Q: What is the target, and where does the binder sit?

A: It is a copper chaperone from Actinomycetota, or possibly one domain of it. The site spans two helices and nearby loops, including a pair of cysteines.

Q: Here is the target: MTSQPTSTTVTIDGMTCGHCAATIRDAVSPLAGVTNVDVSVRSRAMTVRTDGPADLEAITTAVRDAGYEVTS

And the starting design, a 77-residue minibinder: MSRREIIRRLIRLDRRTRNRLRRLIRRNGPSPEAYALQRRVIRILRRLIARLATDEEGEYLHAEVAAEDAEEAEAAA

This is the structural model for those sequences.
Amino acid sequence: MTSQPTSTTVTIDGMTCGHCAATIRDAVSPLAGVTNVDVSVRSRAMTVRTDGPADLEAITTAVRDAGYEVTS
Amino acid sequence: MSRREIIRRLIRLDRRTRNRLRRLIRRNGPSPEAYALQRRVIRILRRLIARLATDEEGEYLHAEVAAEDAEEAEAAA
Repeated sequence: MTSQPTSTTVTIDGMTCGHCAATIRDAVSPLAGVTNVDVSVRSRAMTVRTDGPADLEAITTAVRDAGYEVTS
Repeated sequence: MSRREIIRRLIRLDRRTRNRLRRLIRRNGPSPEAYALQRRVIRILRRLIARLATDEEGEYLHAEVAAEDAEEAEAAA
């Protein structure tokens, strides 16, 4: 039985522009298991699709390293 | 200097500042205070970019700067 895709949405503090959204997308996309990253400036939210359960610690760390903070 | 060039330079400065602060945090050890300072410093640059660029322009120019940095890194290796 293959792992089920999972969709995880987090809120990001400090995301103010398209450059910000692109920066966060670039930081999270290479993480293991990540198949898609959708970032919305308007809602200040990122949706990460993964093969199997999301590694929230890895995602949060990547966002912090990019200079932002996960607030949800 | 054109508005587009100003935005590109701010994006590049943001990228270089972020990398510098990330290295400093790694060298001195991570702490909540260090991450908070990083966010505060970078927030100013990102707010300036937001005032000058639409979301579409910001995303496009981000990709141009990232591609240029990637080319420079490959050439240096």

How do they meet, and how is binding judged?

A: Every structure and every verdict on binding comes from computation, with nothing measured. All three binder helices reach the target's His19. The first also touches target Asp65 and Ala66, the second the loop from Gly67 to Glu69, and the third Arg25 and Asp26.

Q: Each round changes the running best, initially this starting binder. What happens with alanine in place of Arg39 and arginine in place of Asp55?

A: Predicted binding is far weaker, with no reliable pose. In the starting design, Arg39 on helix 2 forms a salt bridge with target Glu69, and Asp55 on helix 3 hydrogen-bonds to the target's Gly18 backbone. Losing either could matter.

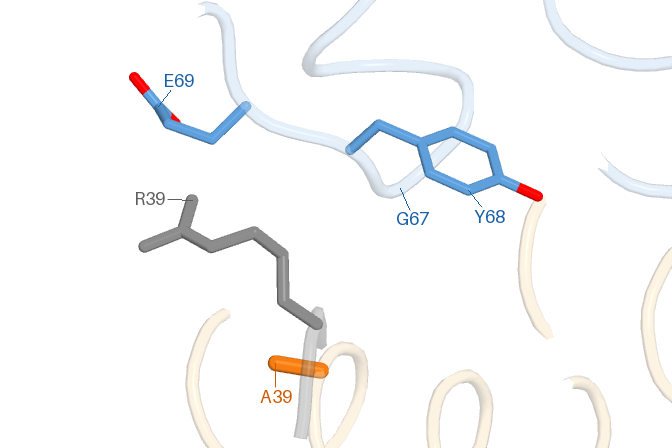
Alanine in place of Arg39 is overlaid on the earlier pose, with the old side chain gray, the new one orange, and target Gly67, Tyr68 and Glu69 blue. Only one of the repeated predictions is pictured each time, with dashes for its possible hydrogen bonds; the discussion ignores those that don't recur across predictions.

Q: How about tyrosine in place of Asp14, proline in place of Arg39, histidine in place of Arg47 and methionine in place of Ile49?

A: These are predicted to destabilize the complex greatly, leaving its geometry uncertain. Asp14 ordinarily hydrogen-bonds to target His19 while Ile49 rests against it. Proline, which lacks a backbone amide hydrogen, may also distort helix 2.

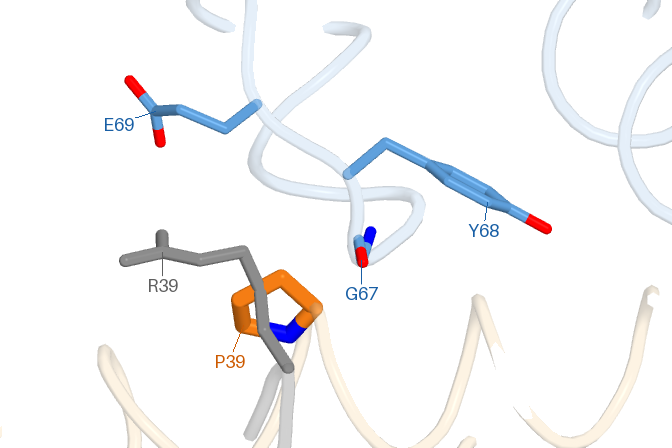
Proline in place of Arg39 is overlaid near target Gly67, Tyr68 and Glu69.

Q: And threonine in place of Arg18, serine in place of Asp55, isoleucine in place of Gly58 and threonine in place of His62?

A: Predicted binding is much weaker, and no trustworthy arrangement emerges. His62 on helix 3 hydrogen-bonds to both His19 and Asp26 of the target. Threonine is probably too short to link them, though the other substitutions may contribute.

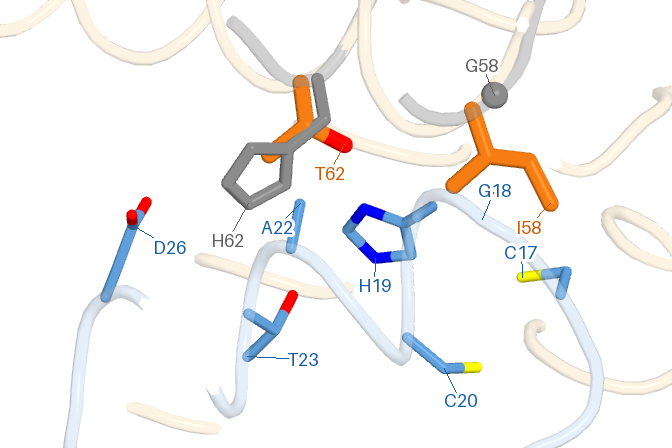
Threonine in place of His62 and isoleucine in place of Gly58 are overlaid near target His19 and Asp26.

Q: What about asparagine in place of Tyr35 and histidine in place of Gly58?

A: The pair is predicted to destabilize the complex severely, and the new contacts are unclear. Tyr35 only grazes target Asp65, and Gly58 target Gly18 and His19. A ring replacing glycine may crowd that close approach.

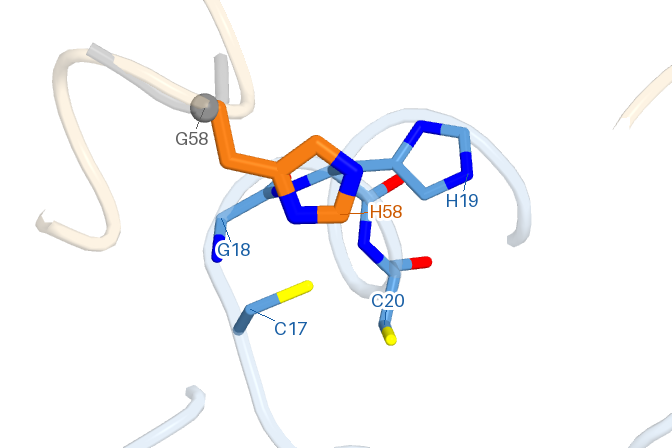
Histidine in place of Gly58 is overlaid near target Gly18 and His19.

Q: Suppose we take serine in place of Asp14, proline in place of Arg46, histidine in place of Asp55 and valine in place of Glu59?

A: Predicted binding is far weaker, without a dependable pose. Arg46's side chain hydrogen-bonds to target Tyr68 and the Ala66 and Gly67 backbone, while Glu59 pairs with target Arg25. Neither replacement offers that chemistry, and proline may bend the helix.

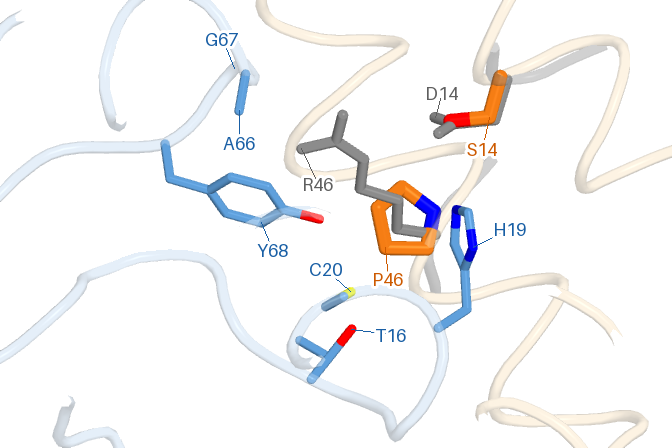
Proline in place of Arg46 and serine in place of Asp14 are overlaid near target His19 and Tyr68.

Q: What comes of threonine in place of Asp14, phenylalanine in place of Arg18, asparagine in place of Ile49 and arginine in place of Ala50?

A: They are predicted to destabilize the complex sharply, leaving the binder's placement unresolved. Two partners of target His19 change at once, and arginine may not fit where little Ala50 meets target Thr16.

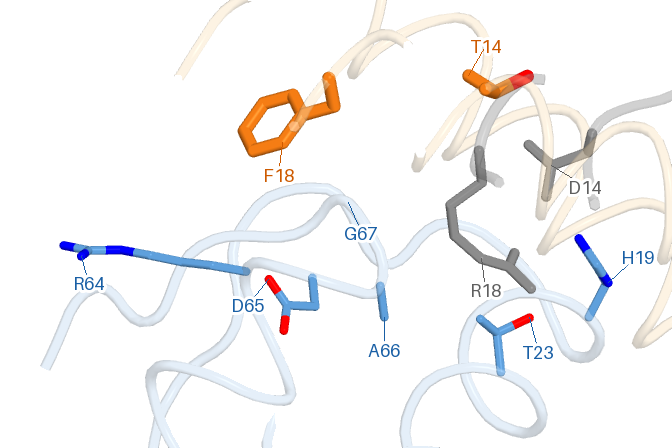
Phenylalanine in place of Arg18 and threonine in place of Asp14 are overlaid near target His19 and Ala66.

Q: And asparagine in place of Arg22, serine in place of Ile49, threonine in place of Ala50 and leucine in place of Asp55?

A: Predicted binding is much weaker, with no settled pose. The original residues touch target Asp65, His19, Thr16 and Val41, respectively. Serine offers less nonpolar surface than isoleucine, and leucine's side chain cannot hydrogen-bond, so several losses may add up.

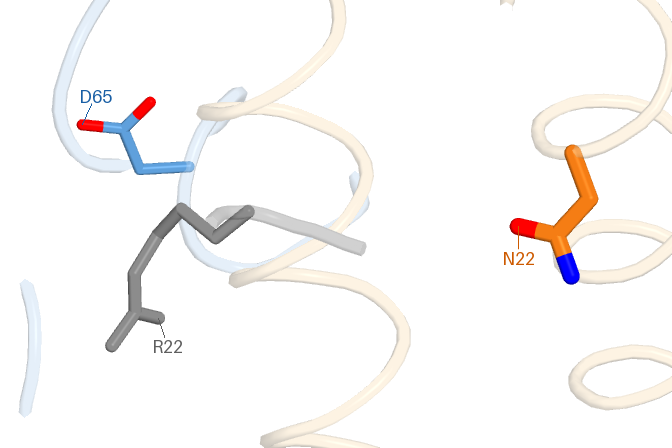
Asparagine in place of Arg22 is overlaid near target Asp65.

Q: How does a round with aspartate in place of Arg46 and proline in place of Asp55 go?

A: Predicted binding is weaker. Asp46 touches target Cys17 and Cys20 and still hydrogen-bonds to Tyr68, but lacks arginine's bonds to the target backbone. Pro55 stays against target Val41 without bonding to Gly18. Either loss could be responsible.

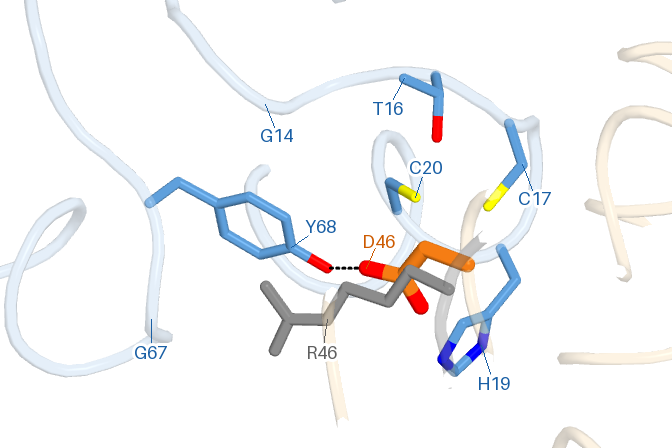
Aspartate in place of Arg46 appears with target Cys17, Cys20 and Tyr68.

Q: What about glycine in place of Arg18 and threonine in place of Tyr35?

A: Predicted binding is essentially unchanged, so the starting design remains the running best. Binder position 18 stops leaning on target Ala66, and Arg39 loses its packing along target Gly67 to Glu69 while keeping its salt bridge. That packing appears dispensable.

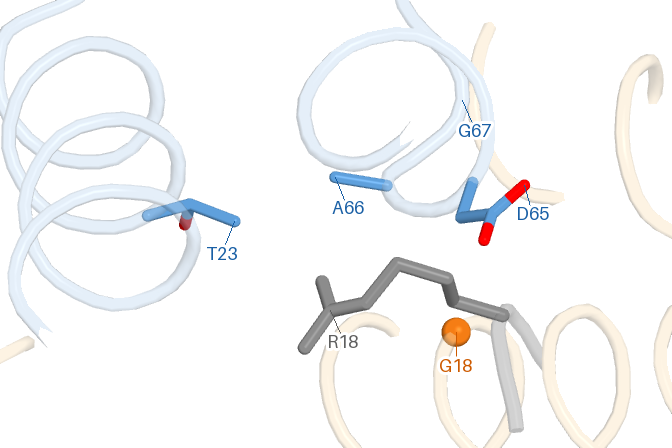
Glycine in place of Arg18 appears with target Asp65 and Ala66.

Q: And histidine in place of Ile11 with asparagine in place of Glu59?

A: This is predicted to destabilize the complex greatly, and no credible pose results. Ile11 provides a nonpolar surface for target His19, and Glu59 a negative charge for target Arg25. The replacements probably serve those roles poorly.

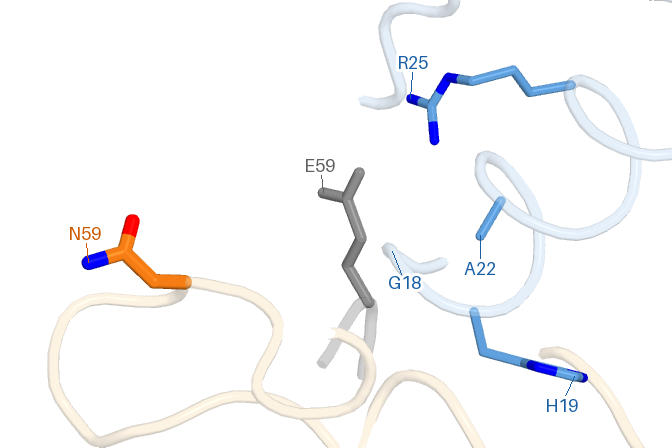
Asparagine in place of Glu59 is overlaid near target Gly18 and Arg25.

Q: What follows from leucine in place of Ile11 and leucine in place of Gly58?

A: Far weaker predicted binding, with uncertain geometry. Both positions lie by target His19. The first substitution is conservative, so crowding at position 58 is the likelier cause, though neither is tested alone.

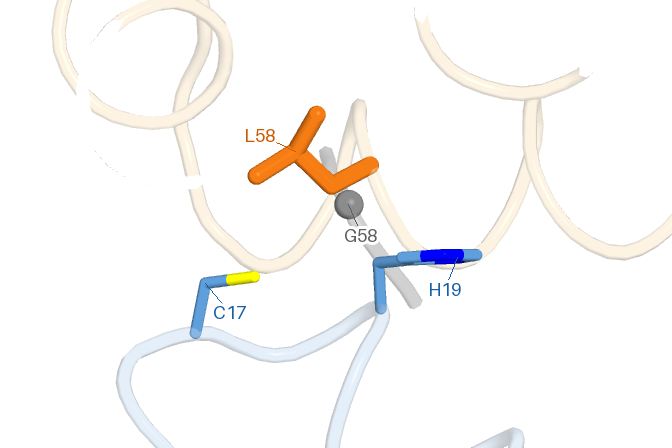
Leucine in place of Gly58 appears with target Cys17 and His19.

Q: How about leucine in place of Ile42 and isoleucine in place of Leu45?

A: The swap is predicted to stabilize the complex and becomes the running best. Before and after, position 42 merely brushes target Gly67 and position 45 has no lasting contact. Elsewhere, Asp14 gains packing on target His19, Ile49 reaches target Cys17, and Arg46's backbone hydrogen-bonds to target Thr16, while Arg39 loses packing. Helix 2 may settle differently.

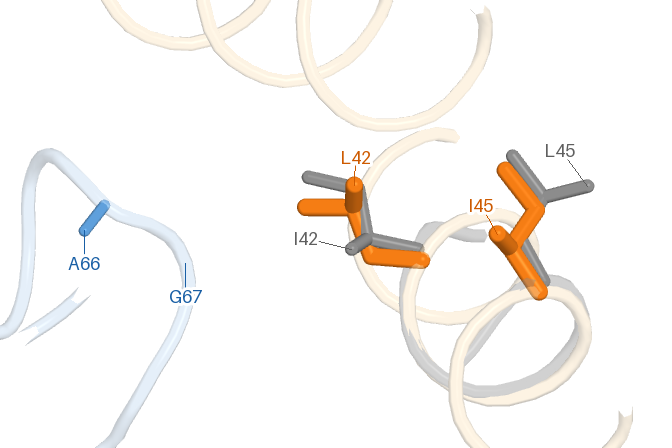
Leucine in place of Ile42 and isoleucine in place of Leu45 appear with target Ala66 and Gly67.

Q: From there, what about isoleucine in place of Leu42 and aspartate in place of Arg46?

A: Predicted binding is weaker. Asp46 keeps the hydrogen bond to target Tyr68 but loses those to Thr16, Ala66 and Gly67, and binder Ile49 leaves target Cys17. Aspartate may be too short here, or its charge unsuitable, although the reversal at position 42 could contribute.

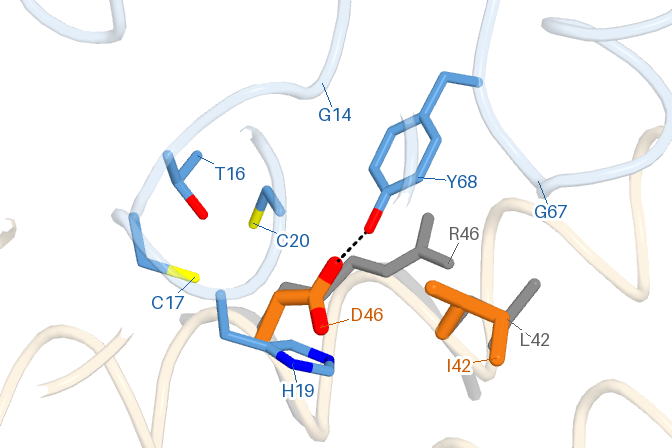
Aspartate in place of Arg46 and isoleucine in place of Leu42 appear with target Cys20 and Tyr68.

Q: And glycine in place of Arg46 with aspartate in place of Gly58?

A: Together they are predicted to destabilize the complex severely, with no convincing pose. Glycine has no side chain to lay against target Cys20 and Tyr68, and aspartate adds bulk and charge where room seems scarce.

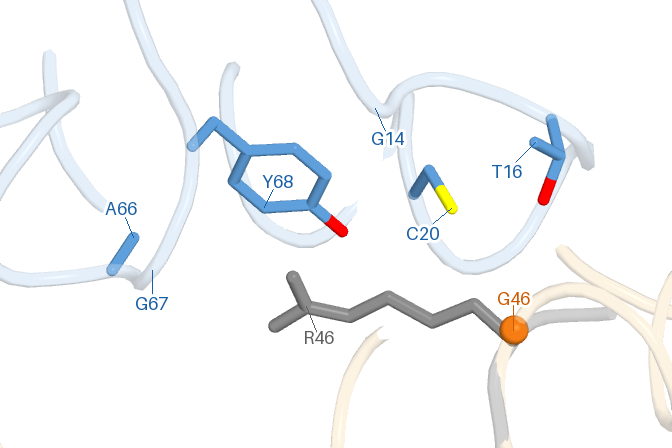
Glycine in place of Arg46 is overlaid near target Cys20 and Tyr68.

Q: What happens with lysine in place of Arg46 and valine in place of Ile49?

A: Predicted binding is far weaker, and the pose is doubtful. Lysine keeps the charge but lacks arginine's flat hydrogen-bonding group, and valine may fall short of target Cys17 and His19, which Ile49 touches.

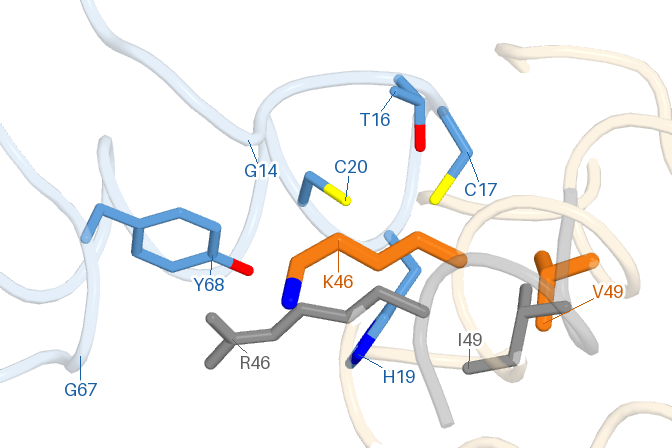
Lysine in place of Arg46 and valine in place of Ile49 appear with target Cys17, His19 and Tyr68.

Q: How about phenylalanine in place of Leu21 and glutamate in place of Asp69?

A: Predicted binding is far stronger, and both join the running best. Leu21 on helix 1 only skims target Gly67, and neither new residue steadily touches the target, so their own contacts do not explain the gain. The effect may be indirect: binder Tyr35 now lies against target Arg64 and hydrogen-bonds to Asp65, whose backbone also bonds to binder Gln38.

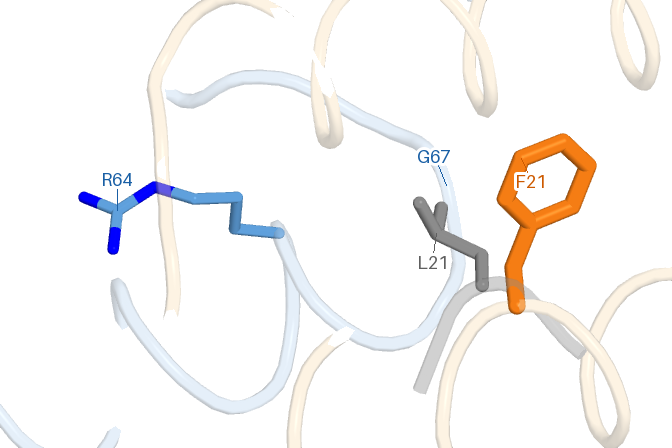
Phenylalanine in place of Leu21 appears with target Arg64 and Gly67.

Q: And leucine in place of Arg18, glutamine in place of Arg46, arginine in place of Tyr60 and alanine in place of Glu71?

A: This set is predicted to stabilize the complex and is carried forward. Leu18 keeps contact with target Ala66. Gln46 still touches target Cys20 and hydrogen-bonds to Tyr68, giving up the position's other hydrogen bonds. Binder Arg43 may compensate, trading a salt bridge with target Asp13 for packing on Gly14 and Tyr68 and a bond to the Gly67 backbone. Positions 60 and 71 stay off the interface, and no single substitution can be credited.

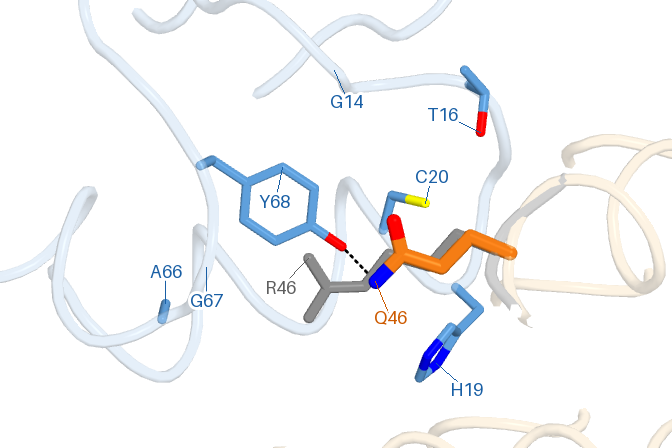
Glutamine in place of Arg46 appears with target Cys20, Gly67 and Tyr68.

Q: What about tyrosine in place of Ile11, serine in place of Leu18, serine in place of Arg39 and serine in place of Asp55?

A: Predicted binding is much weaker, with no clear placement. Tyrosine may crowd target His19, while the small serines probably surrender contacts with target Ala66, Glu69 and Val41.

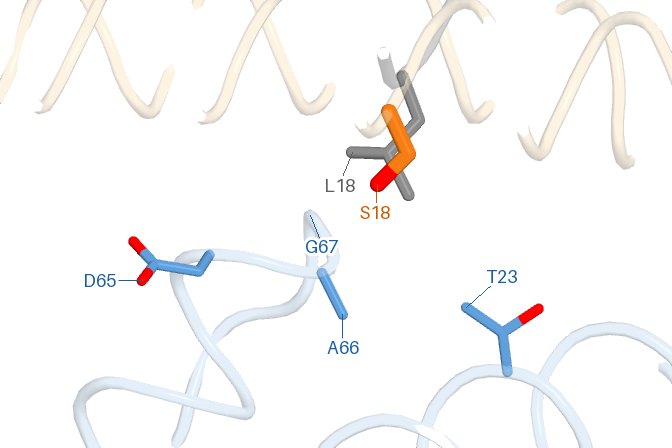
Serine in place of Leu18 appears with target Thr23 and Ala66.

Q: And histidine in place of Gln38 with isoleucine in place of Asp55?

A: They are predicted to destabilize the complex greatly. His38 loses glutamine's glancing contacts, and position 55 moves from target Val41 to Arg42. Binder Arg22 also loses its bond to the target's Asp65 backbone, and binder Arg43 its packing on target Tyr68, suggesting a wider shift.

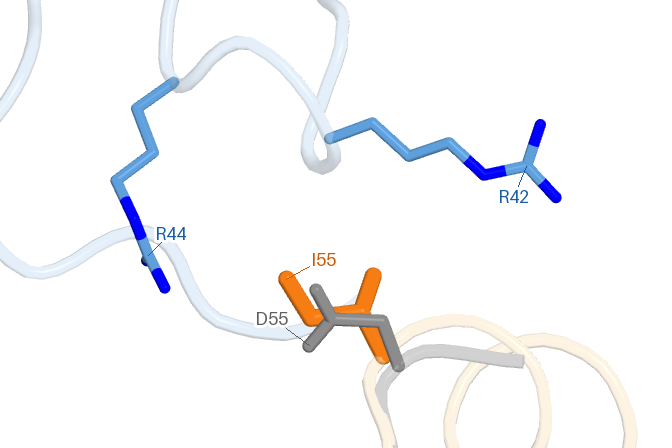
Isoleucine in place of Asp55 appears near target Arg42 and Arg44, with the old binder overlaid on the new pose.

Q: Which design is best overall?

A: The one from the round that introduces Gln46. It has a confidently modelled interface and far stronger predicted binding than the start, and carries Leu18, Phe21, Leu42, Ile45, Gln46, Arg60, Glu69 and Ala71.

Its sequence is: MSRREIIRRLIRLDRRTLNRFRRLIRRNGPSPEAYALQRRVLRIIQRLIARLATDEEGERLHAEVAAEEAAEAEAAA

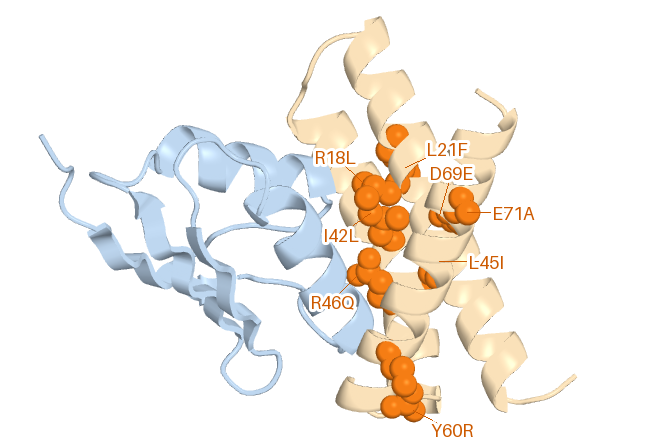
The final complex shows the target in pale blue and the binder in pale orange, with side chains changed from the start as orange spheres.

Q: What does this target want from a binder?

A: The predictions favor surrounding target His19 with nonpolar Ile11 and Ile49 and hydrogen-bonding Asp14 and His62. They favor complementary charges too, with Glu59 facing target Arg25 and Arg39 facing target Glu69. Binder Leu18, Arg22, Tyr35 and Arg43 cover the target's Arg64 to Tyr68 stretch, and position 46 seems to suit a long polar side chain, glutamine or arginine, that both touches and bonds to target Tyr68. Substitutions just outside the interface can also help.

The predictions disfavor proline in these helices, bulk at Gly58, smaller residues at position 49, aspartate at 46 and replacing Asp55. Each of those cautions is an inference, because the substitutions all come in combination.